Client: The target is YacC, an uncharacterized protein from Escherichia coli O6:H1. Its site is mostly helical, with many acidic side chains, some hydrophobic ones and an adjoining loop.

Target sequence: YALSESEAEDMADLTAVFVFLKNDCGYQNLPNGQIRRALVFFAQQNQWDLSNYDTFDMKALGEDSYRDLSGIGIPVAKKCKALARDSLSLLAYVK

Starting nanobody: EVQLVESGGGLVQPGGSLRLSCAASGFTSDSFAMSWVRQAPGKGLEWVATILGNSTLKDYVDSVKGRFTISRDNAKKSLYLQMNSLRAEDTAVYYCARRHARSYSFAYRGQGTLVTVSS

Predicted starting complex, target first:
């Protein structure tokens, strides 16, 4: 019914990927507003109820996800290529 | 809602092999990582392996490098751990988890699957 902890973590993980692409992979033309709209679109496509979104500390969850992503022992260039291929197309559905 | 179900454990002799499976439901995105962790009897959780995205990018704890292979099938929402050249020290309950489990969370783990390596 409402957003579960796992669904909130899925959103935080996707946020972390976009932040990683922006900060560590050279995709500096990703406005934070577009990232937020992509996250909302993603939740809507999965029919998630965002009514309790504000009950989660999404900044903390996103920072934890980003730290975990950065800490994976795979070279940054390889992470960037794989994550861009997996996630940047979502941005085409928002504007 | 979200469920992770591990399977494929059992009793095996040293030097043997097992393939663990993890079926995930309720997820729609695991956009950057899935992991295997394990808990040996009387010990805490130990991170074993992580696979990034839907690619072949993988990272392992040193003690299993060259022996274990993590893989995933995102269309089936499934995660696998091929374990070769098993040793007694690999005896543990194995759990699949989402994300890089170094800062682990109990948000989603199944009941686990027991691997016993014994003569």
């Amino acid at each position: 019914y409402a957003l579960s902890e796992s669904e909130a973590e899925d959103m935080a993980d996707l946020t972390a990927v976009f932040v990683f692409l922006k900060n560590d992979c050279g995709y500096q033309n990703l406005p934070n507003g577009q990232i937020r709209r992509a996250l909302v679109f993603f939740a809507q496509q999965n029919q998630w109820d965002l009514s309790n979104y504000d009950t989660f500390d999404m900044k903390a969850l996103g920072e934890d996800s980003y730290r975990d992503l950065s800490g994976i022992g795979i070279p940054v260039a390889k992470k960037c290529k794989a994550l861009a291929r997996d996630s940047l197309s979502l941005l085409a559905y928002v504007k | 809602e979200v469920q992770l179900v591990e399977s494929g454990g059992g009793l095996v002799q040293p030097g043997g092999s097992l393939r663990l499976s993890c079926a995930a439901s309720g997820f729609t995105s695991d956009s950057f990582a899935m992991s295997w962790v394990r808990q040996a009897p009387g010990k805490g959780l130990e991170w074993v392996a992580t696979i990034l995205g839907n690619s072949t990018l993988k990272d392992y704890v040193d003690s299993v490098k060259g022996r274990f292979t993590i893989s995933r099938d995102n269309a089936k929402k499934s995660l696998y751990l091929q374990m070769n050249s098993l040793r007694a020290e690999d005896t543990a309950v194995y759990y699949c988890a989402r994300r890089h489990a170094r800062s682990y969370s109990f948000a989603y783990r199944g009941q686990g699957t027991l691997v016993t390596v014994s003569s």

Consultant: The structures and binding changes all come from computation, not experiment. Numbering runs sequentially along each chain, without an antibody scheme. Swapped residues are always the nanobody's, and the partners they touch are YacC's.

Client: What about serine 31 to isoleucine with asparagine 54 to arginine? Ser31 grazes Leu14, Val17 and Leu83, and Asn54's backbone hydrogen-bonds to Asp86.

Consultant: This variant is predicted to bind better and becomes the template for further swaps. Ile31 rests on Leu14, while Arg54 keeps the bond and also leans on Asp86. Added hydrophobic contact or positive charge near an acid may help, but neither swap is isolated.

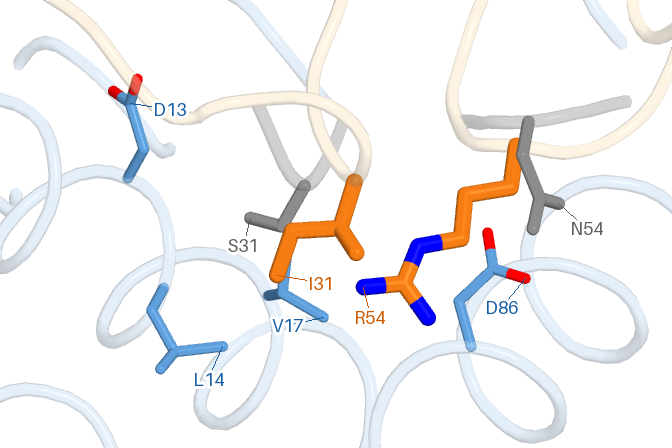
Serine 31 to isoleucine and asparagine 54 to arginine (old gray, new orange), with target Leu14 and Asp86 (blue). In every panel, a dashed line is a polar contact in that particular model; the text follows the consensus of the predictions, so the two can differ.

Client: And aspartate 59 to asparagine? Asp59 touches Gly73 and Ile74, hydrogen-bonding to Gly73's backbone.

Consultant: Predicted binding is about the same, so the template stays. Asn59 keeps that bond and the Ile74 contact, suggesting the charge is dispensable.

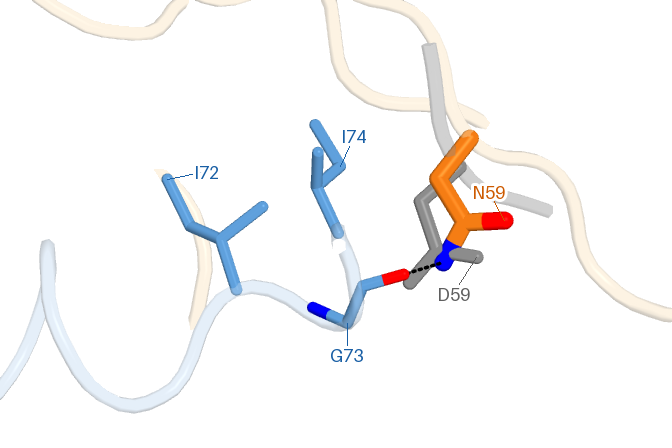
Aspartate 59 to asparagine, with target Gly73 and Ile74.

Client: Arg54 lies against Asp86. What does arginine 54 to tyrosine do?

Consultant: It gives a poorer predicted binder. Tyr54 touches Asp86 without the backbone bond, and the nanobody shifts, pulling its Phe32 off several partners. A neutral ring may suit this acid less.

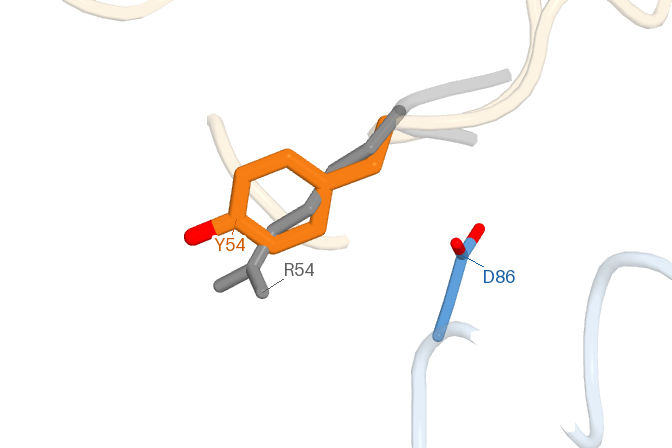
Arginine 54 to tyrosine, beside target Asp86.

Client: How about leucine 57 to aspartate with arginine 99 to asparagine? Leu57 contacts Ile74, Lys78 and Ala82; Arg99 salt-bridges Asp13 and Asp64 and hydrogen-bonds to Ser65.

Consultant: The variant is predicted to bind far worse, with no reliable placement on YacC. Putting charge on a hydrophobic patch could be costly, but the swaps' effects cannot be separated.

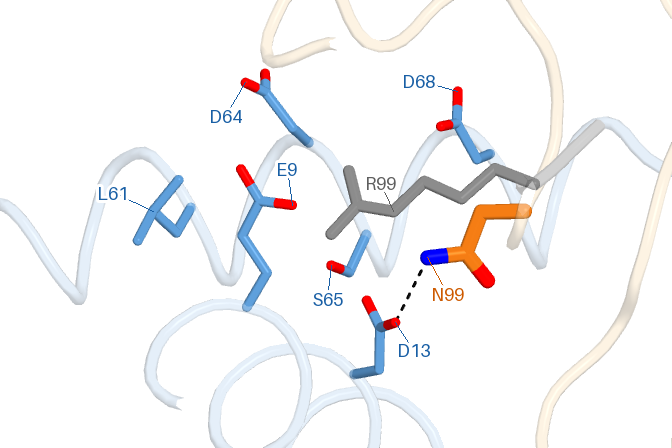
Arginine 99 to asparagine, with target Asp13, Asp64 and Ser65.

Client: And leucine 57 to tryptophan alone, on that same patch?

Consultant: That is expected to be a far weaker binder, again without a trustworthy arrangement. The double ring is probably too bulky.

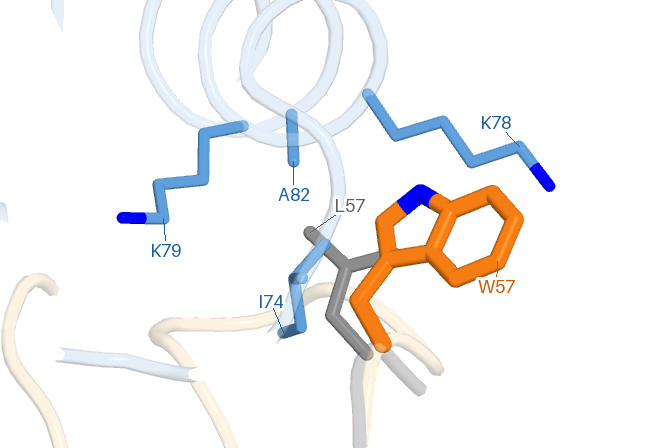
Leucine 57 to tryptophan, with target Ile74, Lys78 and Ala82.

Client: What of phenylalanine 32 to leucine with serine 55 to glycine? Phe32 meets Asp13, Val17, Ser65 and Leu69, while Ser55 just brushes Arg85.

Consultant: This variant is predicted to bind more weakly. Leu32 reaches only Asp10 and Asp13, and Gly55 has no lasting partner. Losing the ring may matter, though glycine could also loosen its loop.

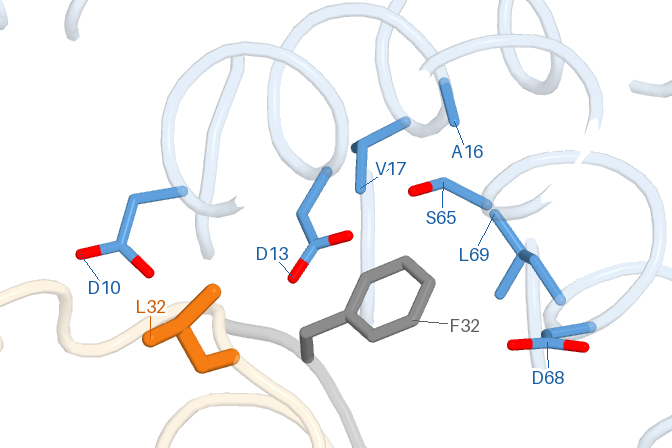
Phenylalanine 32 to leucine, with target Asp10, Asp13, Val17 and Leu69.

Client: And histidine 100 to arginine with tyrosine 108 to leucine? His100 touches Ile72 and its backbone hydrogen-bonds to Asp68; Tyr108 hydrogen-bonds to Glu9.

Consultant: Together they make a poorer predicted binder. Arg100 contacts Asp68 and bonds to Gly71's backbone, while Leu108 holds nothing steadily. Either lost hydrogen bond could contribute.

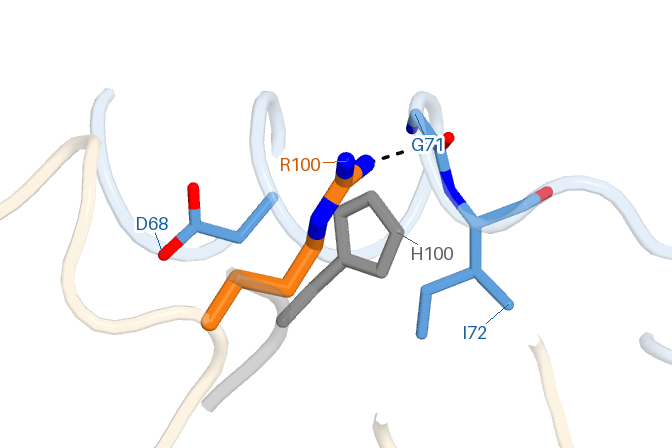
Histidine 100 to arginine, with target Asp68, Gly71 and Ile72.

Client: How does leucine 57 to isoleucine fare, where Leu57 meets Ile74, Lys78 and Ala82?

Consultant: It is predicted to bind about equally well, and the template keeps leucine. Ile57 retains Ile74 and Ala82, so a similarly sized hydrophobic group seems sufficient.

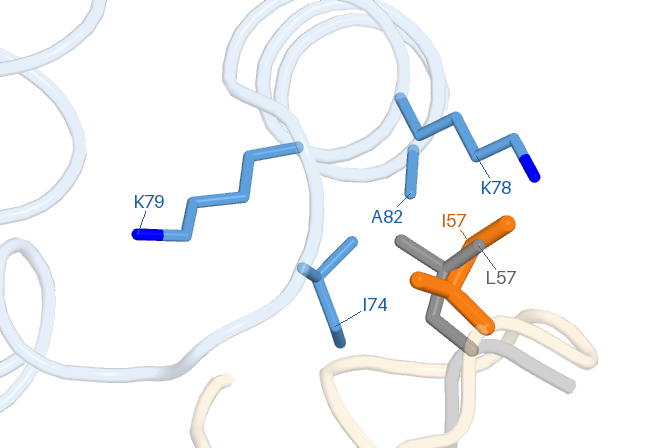
Leucine 57 to isoleucine, with target Ile74 and Ala82.

Client: Ser55 hardly reaches Arg85. What about serine 55 to glutamate?

Consultant: That is probably a poorer predicted binder. Glu55 gains a salt bridge to Arg85, so its own contact doesn't explain the result.

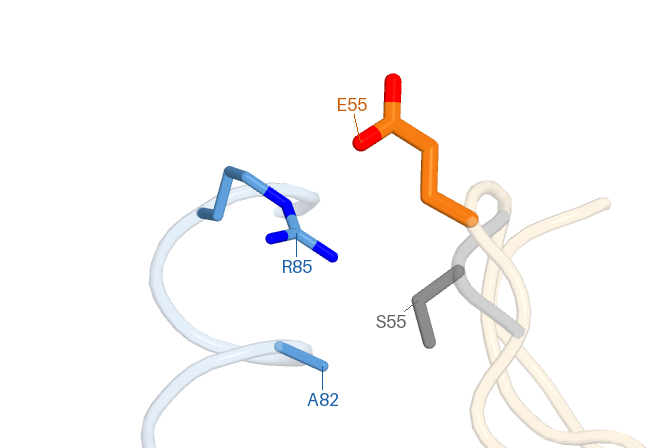
Serine 55 to glutamate, with target Ala82 and Arg85.

Client: And leucine 52 to phenylalanine? Leu52 nestles among Leu69, Ile72, Lys79 and Leu83.

Consultant: The variant is predicted to bind far more weakly. Phe52 trades Leu69 and Ile72 for Ile74 and Ala82 as the nanobody moves, suggesting the ring doesn't fit leucine's space.

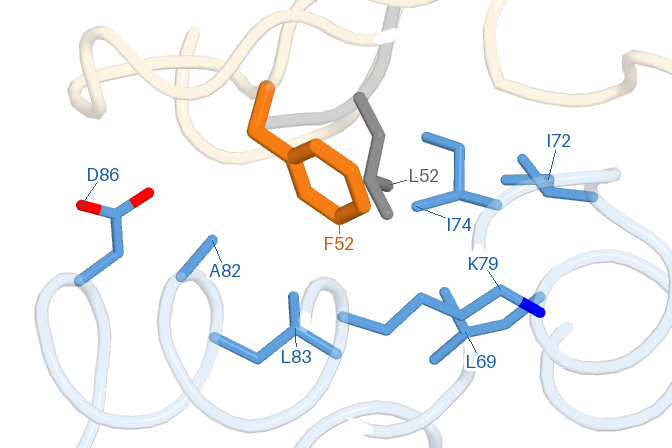
Leucine 52 to phenylalanine, with target Leu69, Ile72, Ile74 and Leu83.

Client: What about arginine 99 to glycine? Arg99, in CDR3, engages Asp13, Asp64 and Ser65.

Consultant: This is predicted to bind more tightly and becomes the template. Gly99 only skims Asp13, but the nanobody resettles: its Phe27 gains Asn46 and Trp48, and its Phe32 leaves Val17 and Ser65 for Asp10. A smaller, more flexible residue may permit a fit worth more than the salt bridges.

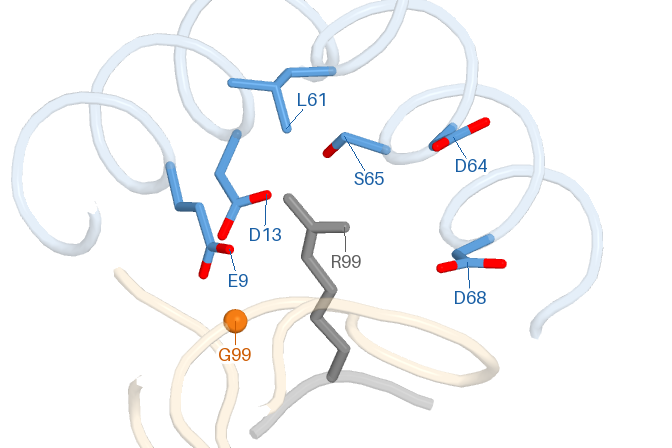
Arginine 99 to glycine, with target Asp13, Asp64 and Ser65.

Client: Phe32 now sits against Asp10, Asp13 and Phe42. How does phenylalanine 32 to histidine do?

Consultant: It makes a much poorer predicted binder. His32 keeps Asp13 and Phe42 and hydrogen-bonds to Asp10's backbone, but the nanobody's Phe27 loses Asn46 and Trp48. A more polar ring may seat CDR1 less well.

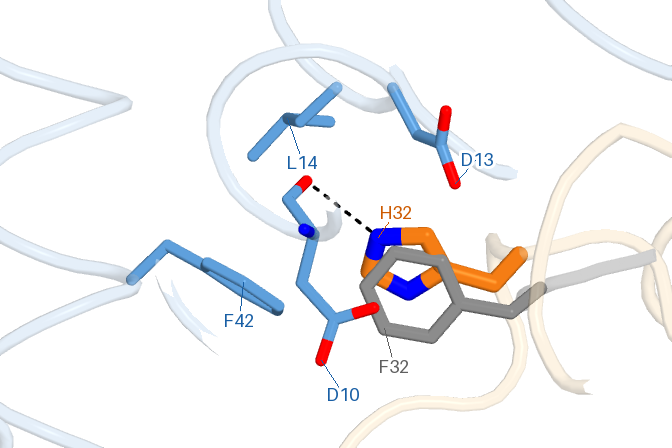
Phenylalanine 32 to histidine, with target Asp10, Asp13 and Phe42.

Client: And tyrosine 104 to histidine? Tyr104 has no consistent partner.

Consultant: This variant is expected to be a slightly stronger binder and is the new template. His104 touches Asp64, which may supply the small gain.

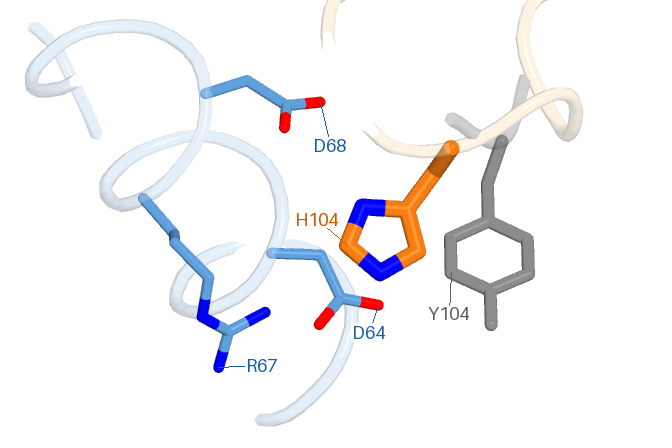
Tyrosine 104 to histidine, with target Asp64 and Arg67.

Client: What of arginine 102 to threonine? Arg102 lies along Asp68, Gly71 and Ile72, hydrogen-bonding to Gly71's backbone.

Consultant: It is predicted to bind far worse. Thr102 hydrogen-bonds to Asp68 but seems too short to hold Gly71 and Ile72.

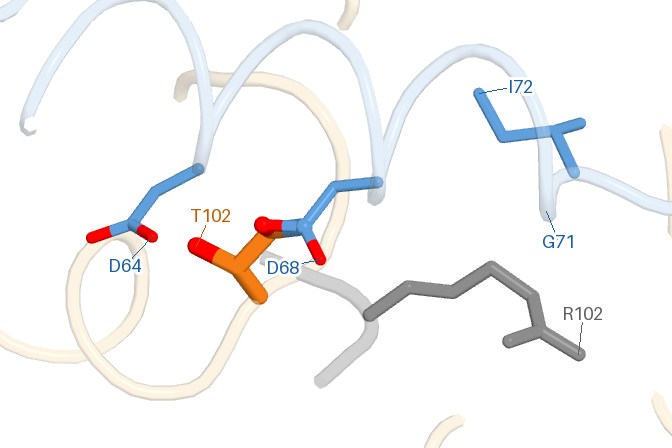
Arginine 102 to threonine, with target Asp68, Gly71 and Ile72.

Client: How about histidine 104 to arginine with phenylalanine 106 to arginine? His104 touches Asp64, and Phe106 has no stable contact.

Consultant: Expected binding is essentially unchanged, so the template stands. Arg104 salt-bridges Asp64, and Arg106 pairs with Glu9, Asp10 and Asp13. The cost of stripping water from these charges, plus repulsion between Arg104 and target Arg67, may cancel the benefit.

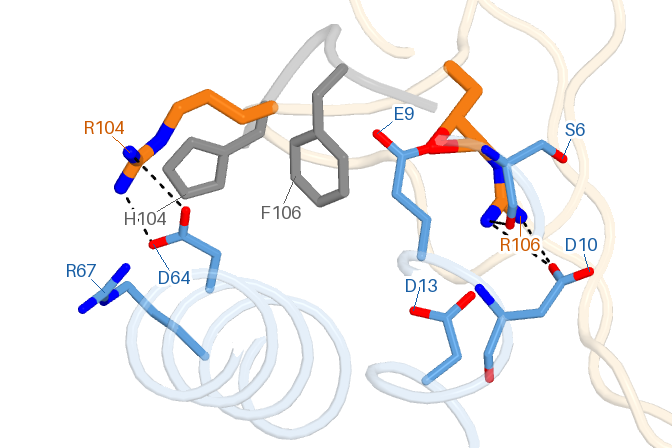
Histidine 104 to arginine and phenylalanine 106 to arginine, old binder overlaid on the new pose, with target Glu9, Asp10, Asp13 and Asp64.

Client: And arginine 102 to glycine, where Arg102 spans Asp68, Gly71 and Ile72?

Consultant: A far weaker binder is expected. Gly102 scarcely meets Gly71 and Ile72, again suggesting that arginine's reach, and perhaps its charge, matters.

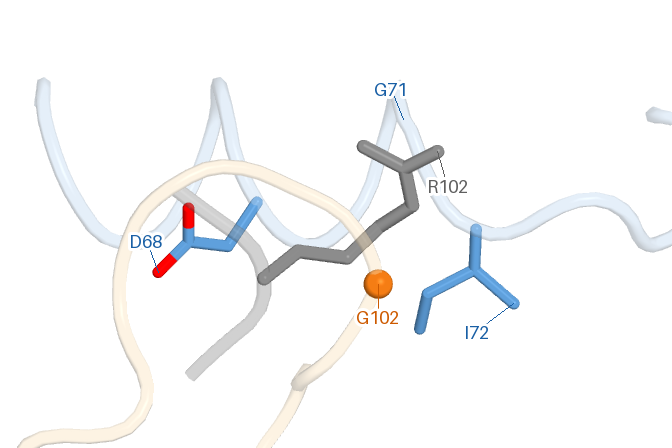
Arginine 102 to glycine, with target Asp68, Gly71 and Ile72.

Client: Which design comes out best overall?

Consultant: The one carrying serine 31 to isoleucine, asparagine 54 to arginine, arginine 99 to glycine and tyrosine 104 to histidine. It is predicted to bind far better than the start, with moderate confidence in its modelled interface.

Final sequence: EVQLVESGGGLVQPGGSLRLSCAASGFTSDIFAMSWVRQAPGKGLEWVATILGRSTLKDYVDSVKGRFTISRDNAKKSLYLQMNSLRAEDTAVYYCARGHARSHSFAYRGQGTLVTVSS

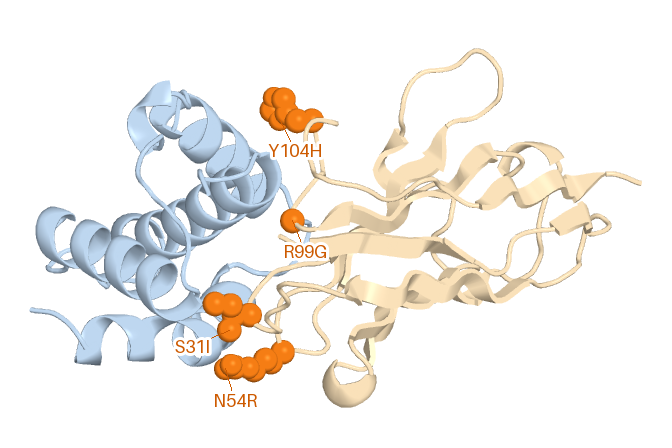
The final complex, with YacC pale blue, the nanobody pale orange and changed side chains as orange spheres.

Client: So what does YacC want from a binder?

Consultant: The predictions favor medium-sized aliphatic side chains around target Ile74: leucine at nanobody position 52, and leucine or isoleucine at 57. Position 59 takes aspartate or asparagine, bonding to target Gly73. In CDR1 they favor Phe32's nonpolar ring against target Phe42, with the nanobody's Phe27 alongside. In CDR3 they favor glycine at 99, a long arginine at 102 spanning target Asp68, Gly71 and Ile72, and, slightly, histidine over tyrosine at 104. The nanobody's Ile31 and Arg54, favored as a pair, both end up against target Asp86.

They disfavor aromatic rings at 52, 54 and 57, histidine at 32 and short side chains at 102. Although the site is acidic, extra salt bridges do not by themselves make a better predicted binder.